# Reshaping a minibinder against a bacterial replication protein

The target was a replication protein from Gammaproteobacteria. Its binding site combined a helical face with a strand and a loop near the C-terminus, offering nonpolar side chains bordered by polar and charged ones.

Target sequence: MMTEVNTQRTVLPISDAAFNNRVAMKQAYSKLSFQKRPTVLLTLTVKEPKGDHGNWLVSDELFIQKANLLLRWINAELYGRKFKKKEAGLTGFGCLEKQANQQPHTHLAITTRLAPKTIKKMKNALYQKIKKINLFEADGVDFQVIGGSDSDFWRVGAYIAKEGRMVTLGPDGII

Starting binder, 72 residues: MRRLRDRYRVLPDEITVEVLYESERVVVLLFHVPAVPRRTGRLRRFLLMGRVPASEAEDAIRNAAAVVRRNV

A model of the two together, with the target as the first chain:
Amino acid sequence: MMTEVNTQRTVLPISDAAFNNRVAMKQAYSKLSFQKRPTVLLTLTVKEPKGDHGNWLVSDELFIQKANLLLRWINAELYGRKFKKKEAGLTGFGCLEKQANQQPHTHLAITTRLAPKTIKKMKNALYQKIKKINLFEADGVDFQVIGGSDSDFWRVGAYIAKEGRMVTLGPDGII
Amino acid sequence: MRRLRDRYRVLPDEITVEVLYESERVVVLLFHVPAVPRRTGRLRRFLLMGRVPASEAEDAIRNAAAVVRRNV
Repeated sequence: MMTEVNTQRTVLPISDAAFNNRVAMKQAYSKLSFQKRPTVLLTLTVKEPKGDHGNWLVSDELFIQKANLLLRWINAELYGRKFKKKEAGLTGFGCLEKQANQQPHTHLAITTRLAPKTIKKMKNALYQKIKKINLFEADGVDFQVIGGSDSDFWRVGAYIAKEGRMVTLGPDGII
Repeated sequence: MRRLRDRYRVLPDEITVEVLYESERVVVLLFHVPAVPRRTGRLRRFLLMGRVPASEAEDAIRNAAAVVRRNV
């Protein structure tokens, strides 16, 4: 909340607004994490721009398009090519944000109930398939299995909560 | 990028909204969006998250169909 704003300053202090938004995001994501009890935290990272000159920025839309392609391949590996017809597939929630280099970045908490064998299969599929999408930094992908404690769910939610676009994962991909 | 509405017909009267966080300044909403495939298939339930200024939250909930249409 910005109180006592003085019009004599050239730049308004936005720390109160940013702080309130961060609190809202942390509380909302933690509540959702506690409700949905995610099993895997997935991180996707764009490759660093190449060349001498500055950034080649990836749009959020292109990032989501490629993330959805990756997720479709993983879903096909886990559930078969007709997973959408079977109402199967990974579900989740997350946040799409910008890294320091201004490239899009996402943390996605997977809420699908997954047996340990299926989690291993998912991890193997992820690392195999991400190499096929030029956009993503294969070394920047991260796959963490979430423990089952209440503190684990709280931490995952608070960790995902960034200043970014709130997204969900459903049968047709990230929205 | 193809939109969800290109493949599904949203059922606007069946949309429900959950409040994930509420304060004097900001409200975070979770929309439960039932939709029927435009081709053959079963009813699907999608989730959409959004944050709105607190002053707009009641209108967003009341007009959930319009909010969903703009975002899917």

All structures and binding outcomes here are predictions, with no affinity measurements behind them.

At the start, the binder's second and third strands lay against the target helix carrying Ala24 and Ala28. Its fourth strand reached from that helix past target Met166 and Thr168 to the loop holding Pro171, Asp172 and Ile175. Each step made one or more substitutions in the template, meaning the best design so far, and was judged against it. Substitutions always refer to the binder.

## The sheet facing the target helix

Step 1 introduced p.Val17Pro, and the modelled interface improved. Neither residue at this second-strand position made steady contact with the target, but the binder shifted. Binder Leu4 gained packing on target Ile175 and binder Leu30 on target Met166, while binder Val28 moved from target Met166 to Met25. Binder Tyr8 and Phe46 lost some packing on the target loop. Proline restricts the backbone, so it may have acted by changing how the sheet sat. The variant became the template.

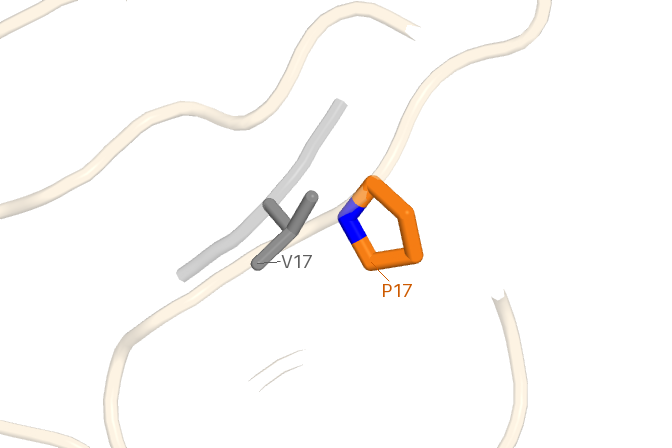
The p.Val17Pro site, with the old side chain gray and the new one orange; target residues, blue in close-ups, are too distant to appear here. Dashes in these pictures mark polar contacts in a single prediction; the text goes by what most predictions agree on, which may be fewer bonds.

Step 2 combined p.Leu20Thr, p.Arg25Gln and p.Met49Leu, and scored far below the template. Binder position 20 still lay on target Ala28 and Lys31, and position 49 on target Met25, Ala28, Tyr29 and Met166. In a binder loop, Gln25 gave up only a glancing contact. The binder also lost its new Leu4 and Leu30 packing and a salt bridge from its Arg51 to target Glu163. Branched leucine may have fitted less well than flexible methionine, but the contacts did not single out a cause.

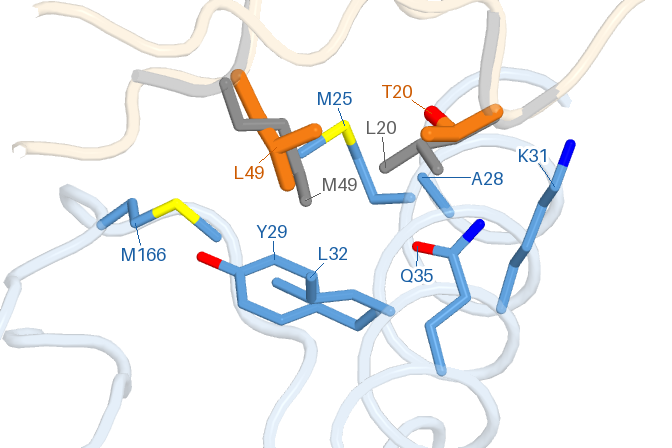
The p.Met49Leu and p.Leu20Thr sites, with target Met25, Ala28, Tyr29, Lys31 and Met166.

In step 3, p.Val19Ile, p.Val26Tyr and p.Leu47Met were predicted to impair binding. Binder positions 19 and 47 kept their backbone hydrogen bonds to target Lys31 and Thr168, respectively. Binder Tyr26 reached target Asn20, and binder Met47 exchanged target Leu32 for Phe93 while staying on Met166. These new contacts brought no net benefit, and binder Arg51 lost its hold on target Met25 and Glu163.

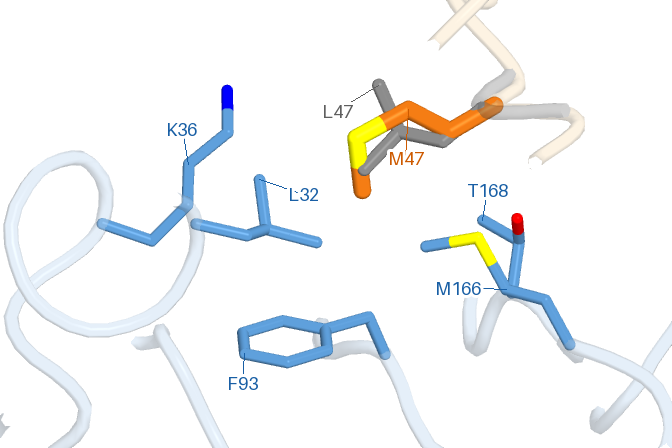
The p.Leu47Met site among target Leu32, Lys36, Phe93, Met166 and Thr168.

## Along the target's C-terminal strand

With p.Glu18Thr, p.Leu30Met and p.Arg44Ile in step 4, the modelled interaction got much weaker. Binder Glu18 had hydrogen-bonded to target Gln35, a partner that the shorter threonine apparently could not reach. Binder Met30 lay on target Leu32 instead of Met166. Binder Ile44 still touched target Pro171 but removed a positive charge near acidic target residues. Either polar loss could have contributed.

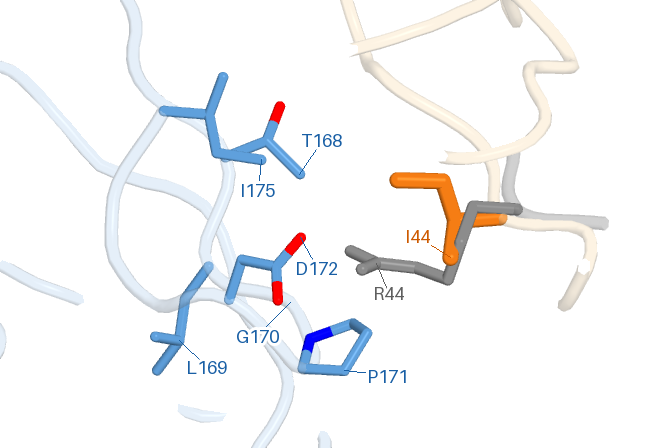
The p.Arg44Ile site beside target Thr168, Pro171, Asp172 and Ile175.

Step 5 brought p.Tyr8Asn, p.Leu30Asn and p.Phe46Lys, and the modelled interface deteriorated sharply. In the template, binder Tyr8 hydrogen-bonded to target Asp172, binder Leu30 covered target Met166, and binder Phe46 rested on target Thr168 and Ile175. The variant could not be placed reliably, so its contacts were unknown. Replacing so much nonpolar surface with polar or charged groups plausibly made this face harder to bury.

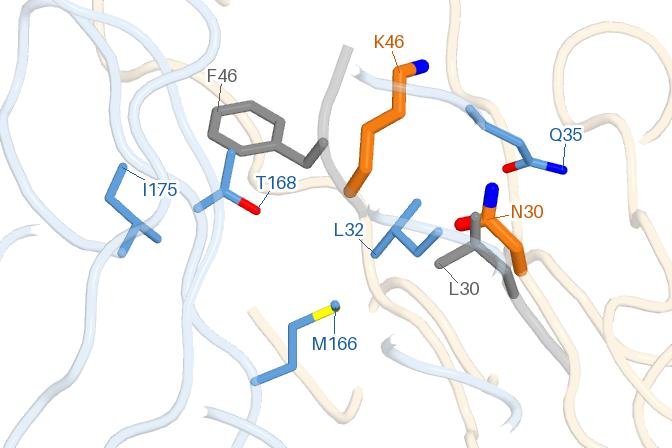
The p.Phe46Lys and p.Leu30Asn sites, overlaid on the earlier design's pose, with target Leu32, Gln35, Met166, Thr168 and Ile175.

Step 6 paired p.Glu22Ala with p.Leu48Phe and scored above the template. Binder position 22, in the second strand, had no lasting target contact before or after, and position 48, in the fourth, only grazed target Met166 with either side chain. The contacts did not explain the gain. Both substitutions were carried forward.

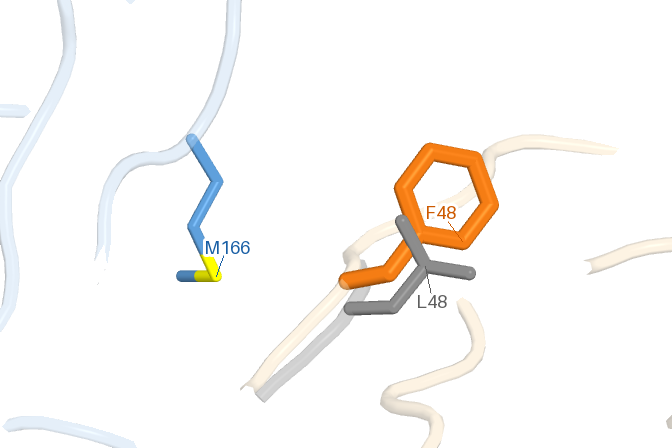
The p.Leu48Phe site near target Met166.

## The helical face and the neighbouring patches

In step 7, p.Leu47Phe and p.Arg51Glu were predicted to impair binding severely. Binder Phe47 kept the backbone bond to target Thr168 and added packing on target Leu32, Lys36, Phe93 and Met166, in a shifted pose. Binder Glu51 still touched target Met25 but lost arginine's hydrogen bond to target Asn21 and salt bridge to Glu163. Repulsion between the glutamates was one plausible cause, and displacement by the bulky ring another.

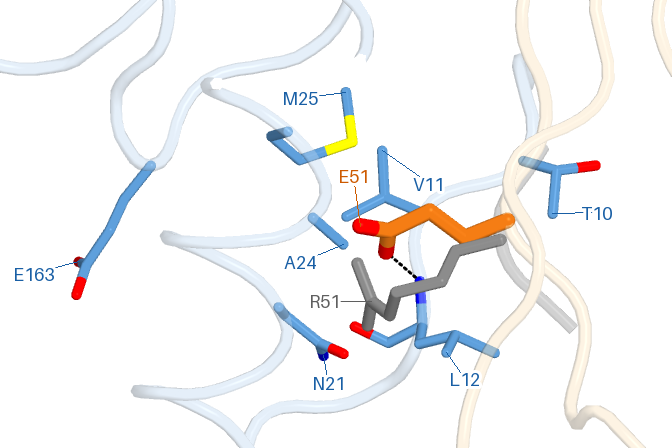
The p.Arg51Glu site with target Asn21, Ala24, Met25 and Glu163.

After p.Met1His and p.Tyr21Val in step 8, the modelled interaction got weaker. The binder's first residue made only marginal contact in either form. Binder Val21 met the same target residues as the tyrosine, Ala24, Gln27 and Ala28, but probably covered them less fully. Small helix residues leave a flat surface that an aromatic ring can suit. Binder Arg51 also lost its hydrogen bond to target Asn21.

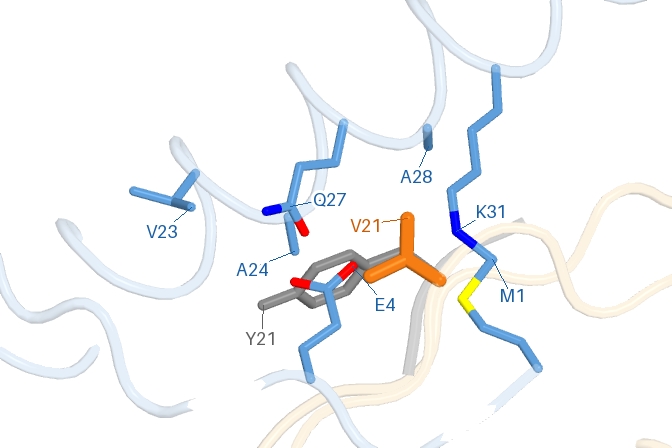
The p.Tyr21Val site facing target Val23, Ala24, Gln27, Ala28 and Lys31.

Step 9, with p.Tyr8Phe and p.Phe46Trp, scored below the template. Lacking a hydroxyl, binder Phe8 merely rested against target Asp172, where tyrosine had formed a hydrogen bond, and it no longer reached target Ile175. Binder Trp46 kept target Ile175 but lost Thr168. Keeping both positions aromatic was therefore not enough.

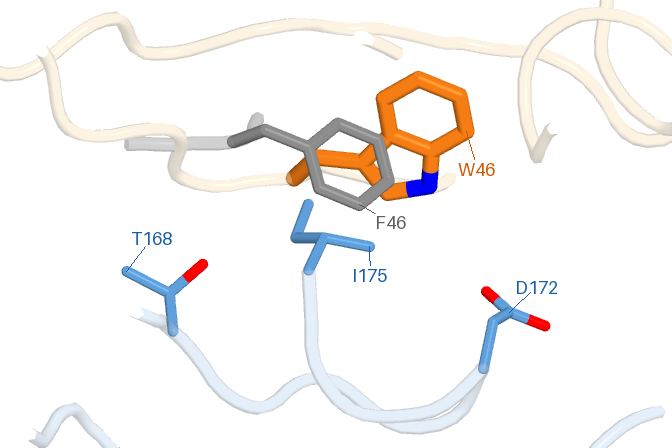
The p.Phe46Trp site with target Thr168, Asp172 and Ile175.

Step 10 tested p.Leu30Val alone, and predicted binding was essentially unchanged. This third-strand residue switched from target Met166 to Leu32 as the pose moved. Binder Tyr8 exchanged its contacts with target Asp172 and Ile175 for Pro171, while binder Arg7 reached target Lys84 and binder Leu20 reached target Leu32. Gains and losses seemed to cancel, and the template kept leucine.

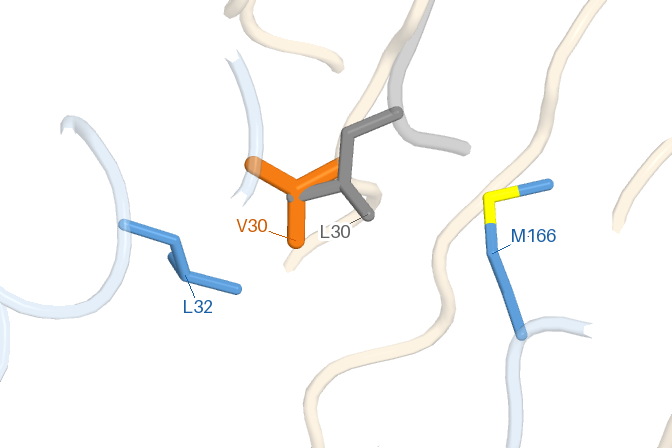
The p.Leu30Val site with target Leu32 and Met166.

In step 11, p.Arg51Leu scored about level with the template and was not adopted. Leucine preserved the packing on target Asn21 and Met25 while giving up the hydrogen bond and salt bridge. This isolated change suggested that arginine's polar contacts brought little net benefit, as often happens where water competes for them. Their loss alone was thus an unlikely explanation for the earlier setbacks.

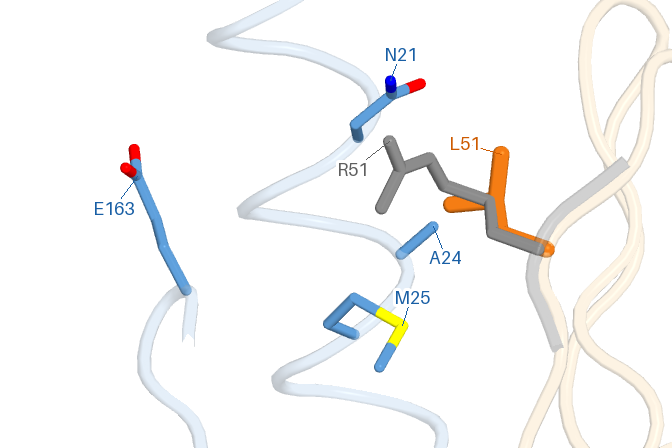
The p.Arg51Leu site beside target Asn21, Ala24, Met25 and Glu163.

## Around the target's Asp172 loop

Step 12 introduced p.Tyr8Trp and p.Arg42Leu, and the modelled interface deteriorated greatly. Binder Trp8 still hydrogen-bonded to target Asp172 but leaned on Pro171 instead of Ile175. Binder Leu42 stayed against target Glu87, offering that acid no complementary charge. Binder Phe46 also lost contact with target Thr168. The larger ring, the missing charge or both may have been responsible.

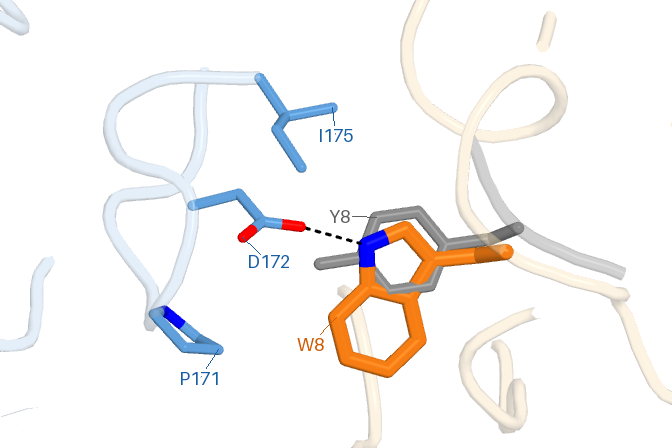
The p.Tyr8Trp site with target Pro171, Asp172 and Ile175.

Step 13 combined p.Arg7Tyr, p.Tyr21Asn and p.Leu47Ile, and scored far below the template. Binder Asn21 formed hydrogen bonds to target Gln27, Lys31 and the Ala24 backbone, and binder Tyr7 settled on target Asp172. However, the pose changed, binder Ile47 lacked the backbone bond to target Thr168, and binder Tyr8, Leu30 and Phe46 all lost packing. New hydrogen bonds must repay the cost of shedding water, and these apparently could not offset the losses.

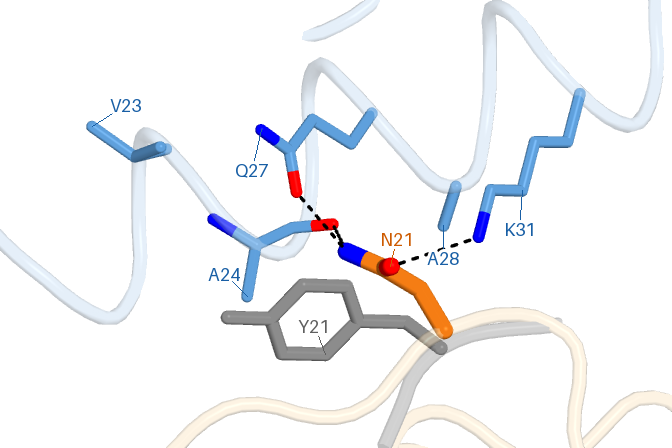
The p.Tyr21Asn site facing target Val23, Ala24, Gln27, Ala28 and Lys31.

With p.Met1Arg, p.Arg42Tyr and p.Phe46Gln in step 14, the modelled interaction became far weaker. Binder Arg1 found no stable partner, and binder Tyr42 only brushed target Glu87. Binder Gln46 hydrogen-bonded to target Thr168 and the Asp172 backbone while lying on Pro171 and Ile175. The binder shifted, and its Tyr8, Val28 and Leu30 lost nonpolar contacts. Again, added polar bonds seemed a poor exchange for packing, although removing binder Arg42 may also have mattered.

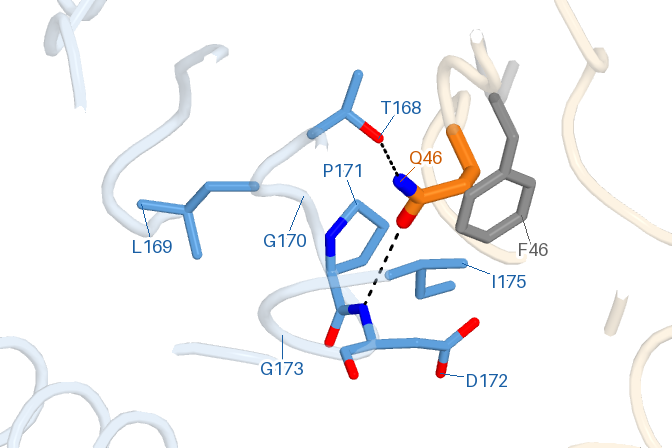
The p.Phe46Gln site along target Thr168, Pro171, Asp172 and Ile175.

In step 15, p.Pro37Asn, p.Phe46Ile and p.Val67Thr were predicted to improve binding. Binder Asn37, in the third strand, made a hydrogen bond to target Asp172 where proline had no steady contact, and binder Arg44 gained packing on the same aspartate. Binder Ile46 lost target Thr168 but kept a nonpolar contact with Ile175. Binder Thr67, in the second helix, stayed off the interface. Engaging the aspartate while keeping Ile175 covered may have helped, though no substitution was isolated. All three entered the template.

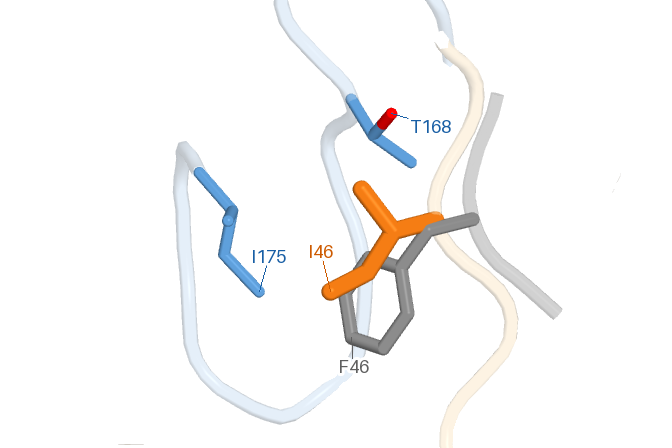
The p.Phe46Ile site with target Thr168 and Ile175.

## Beside target Met25 and Met166

Step 16 brought p.Gly50Leu, p.Arg51Leu and p.Arg69Leu, and the modelled interaction got stronger. Binder Leu51 again retained only the packing on target Asn21 and Met25, and neither binder Leu50 nor Leu69 engaged the target. Elsewhere, binder Met1 settled against target Asp60 and Glu61, with a backbone hydrogen bond to the latter. Since p.Arg51Leu alone had been neutral, the gain probably involved its companions, perhaps because replacing glycine steadied the fourth strand. All three were kept.

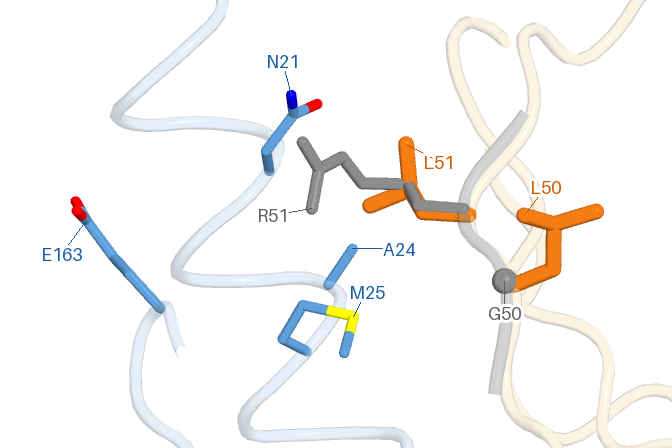
The p.Arg51Leu and p.Gly50Leu sites, with target Asn21, Ala24, Met25 and Glu163.

Step 17 applied p.Leu30Val to this newer template, and the two scored about the same. The shorter valine only skimmed target Met166, where leucine had lain against it. As in step 10, close packing there appeared dispensable. Leucine was retained.

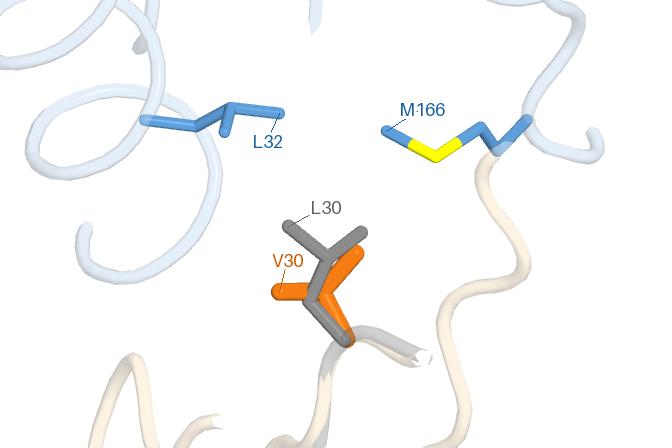
The p.Leu30Val site beside target Leu32 and Met166.

## The interface as a whole

The best design came from step 16 and scored far above the start, with a confidently predicted interface. It carried p.Val17Pro, p.Glu22Ala, p.Pro37Asn, p.Phe46Ile, p.Leu48Phe, p.Gly50Leu, p.Arg51Leu, p.Val67Thr and p.Arg69Leu.

Final sequence: MRRLRDRYRVLPDEITPEVLYASERVVVLLFHVPAVNRRTGRLRRILFMLLVPASEAEDAIRNAAATVLRNV

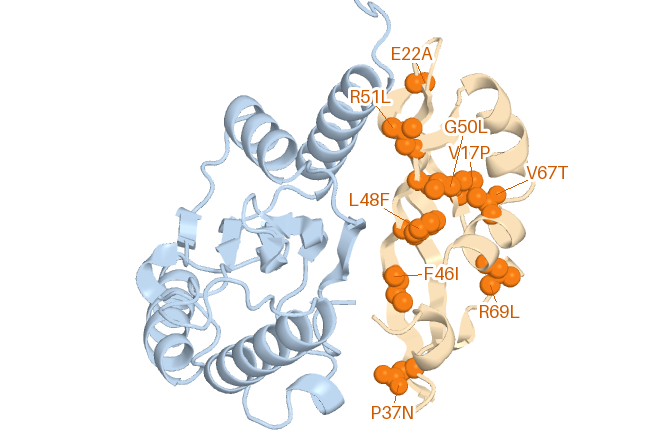
The final complex, with the target pale blue, the binder pale orange and side chains that differ from the start shown as orange spheres.

The predictions favored a largely nonpolar sheet against the target helix, built from binder Leu20, aromatic Tyr21, Val28 and Met49. Binder position 51 accepted arginine or leucine, and position 30 leucine or valine. Along the target's C-terminal stretch, they favored binder Leu47 with its backbone bond to target Thr168, and isoleucine or phenylalanine at binder position 46 over target Ile175. Every improvement also included a substitution with no steady target contact, so supporting positions deserved attention.

Around that centre, the predictions favored matched polar partners: binder Tyr8, Asn37 and Arg44 for target Asp172, binder Arg42 and Arg44 for target Glu87, and binder Glu18 for target Gln35.

Most substitutions came in groups, so warnings about single positions remained inferences. Within that limit, the predictions favored binders that avoided an acid at position 51, small side chains at 21, polar residues or tryptophan at 46, replacement of Tyr8, and loss of positive charge at 42 or 44.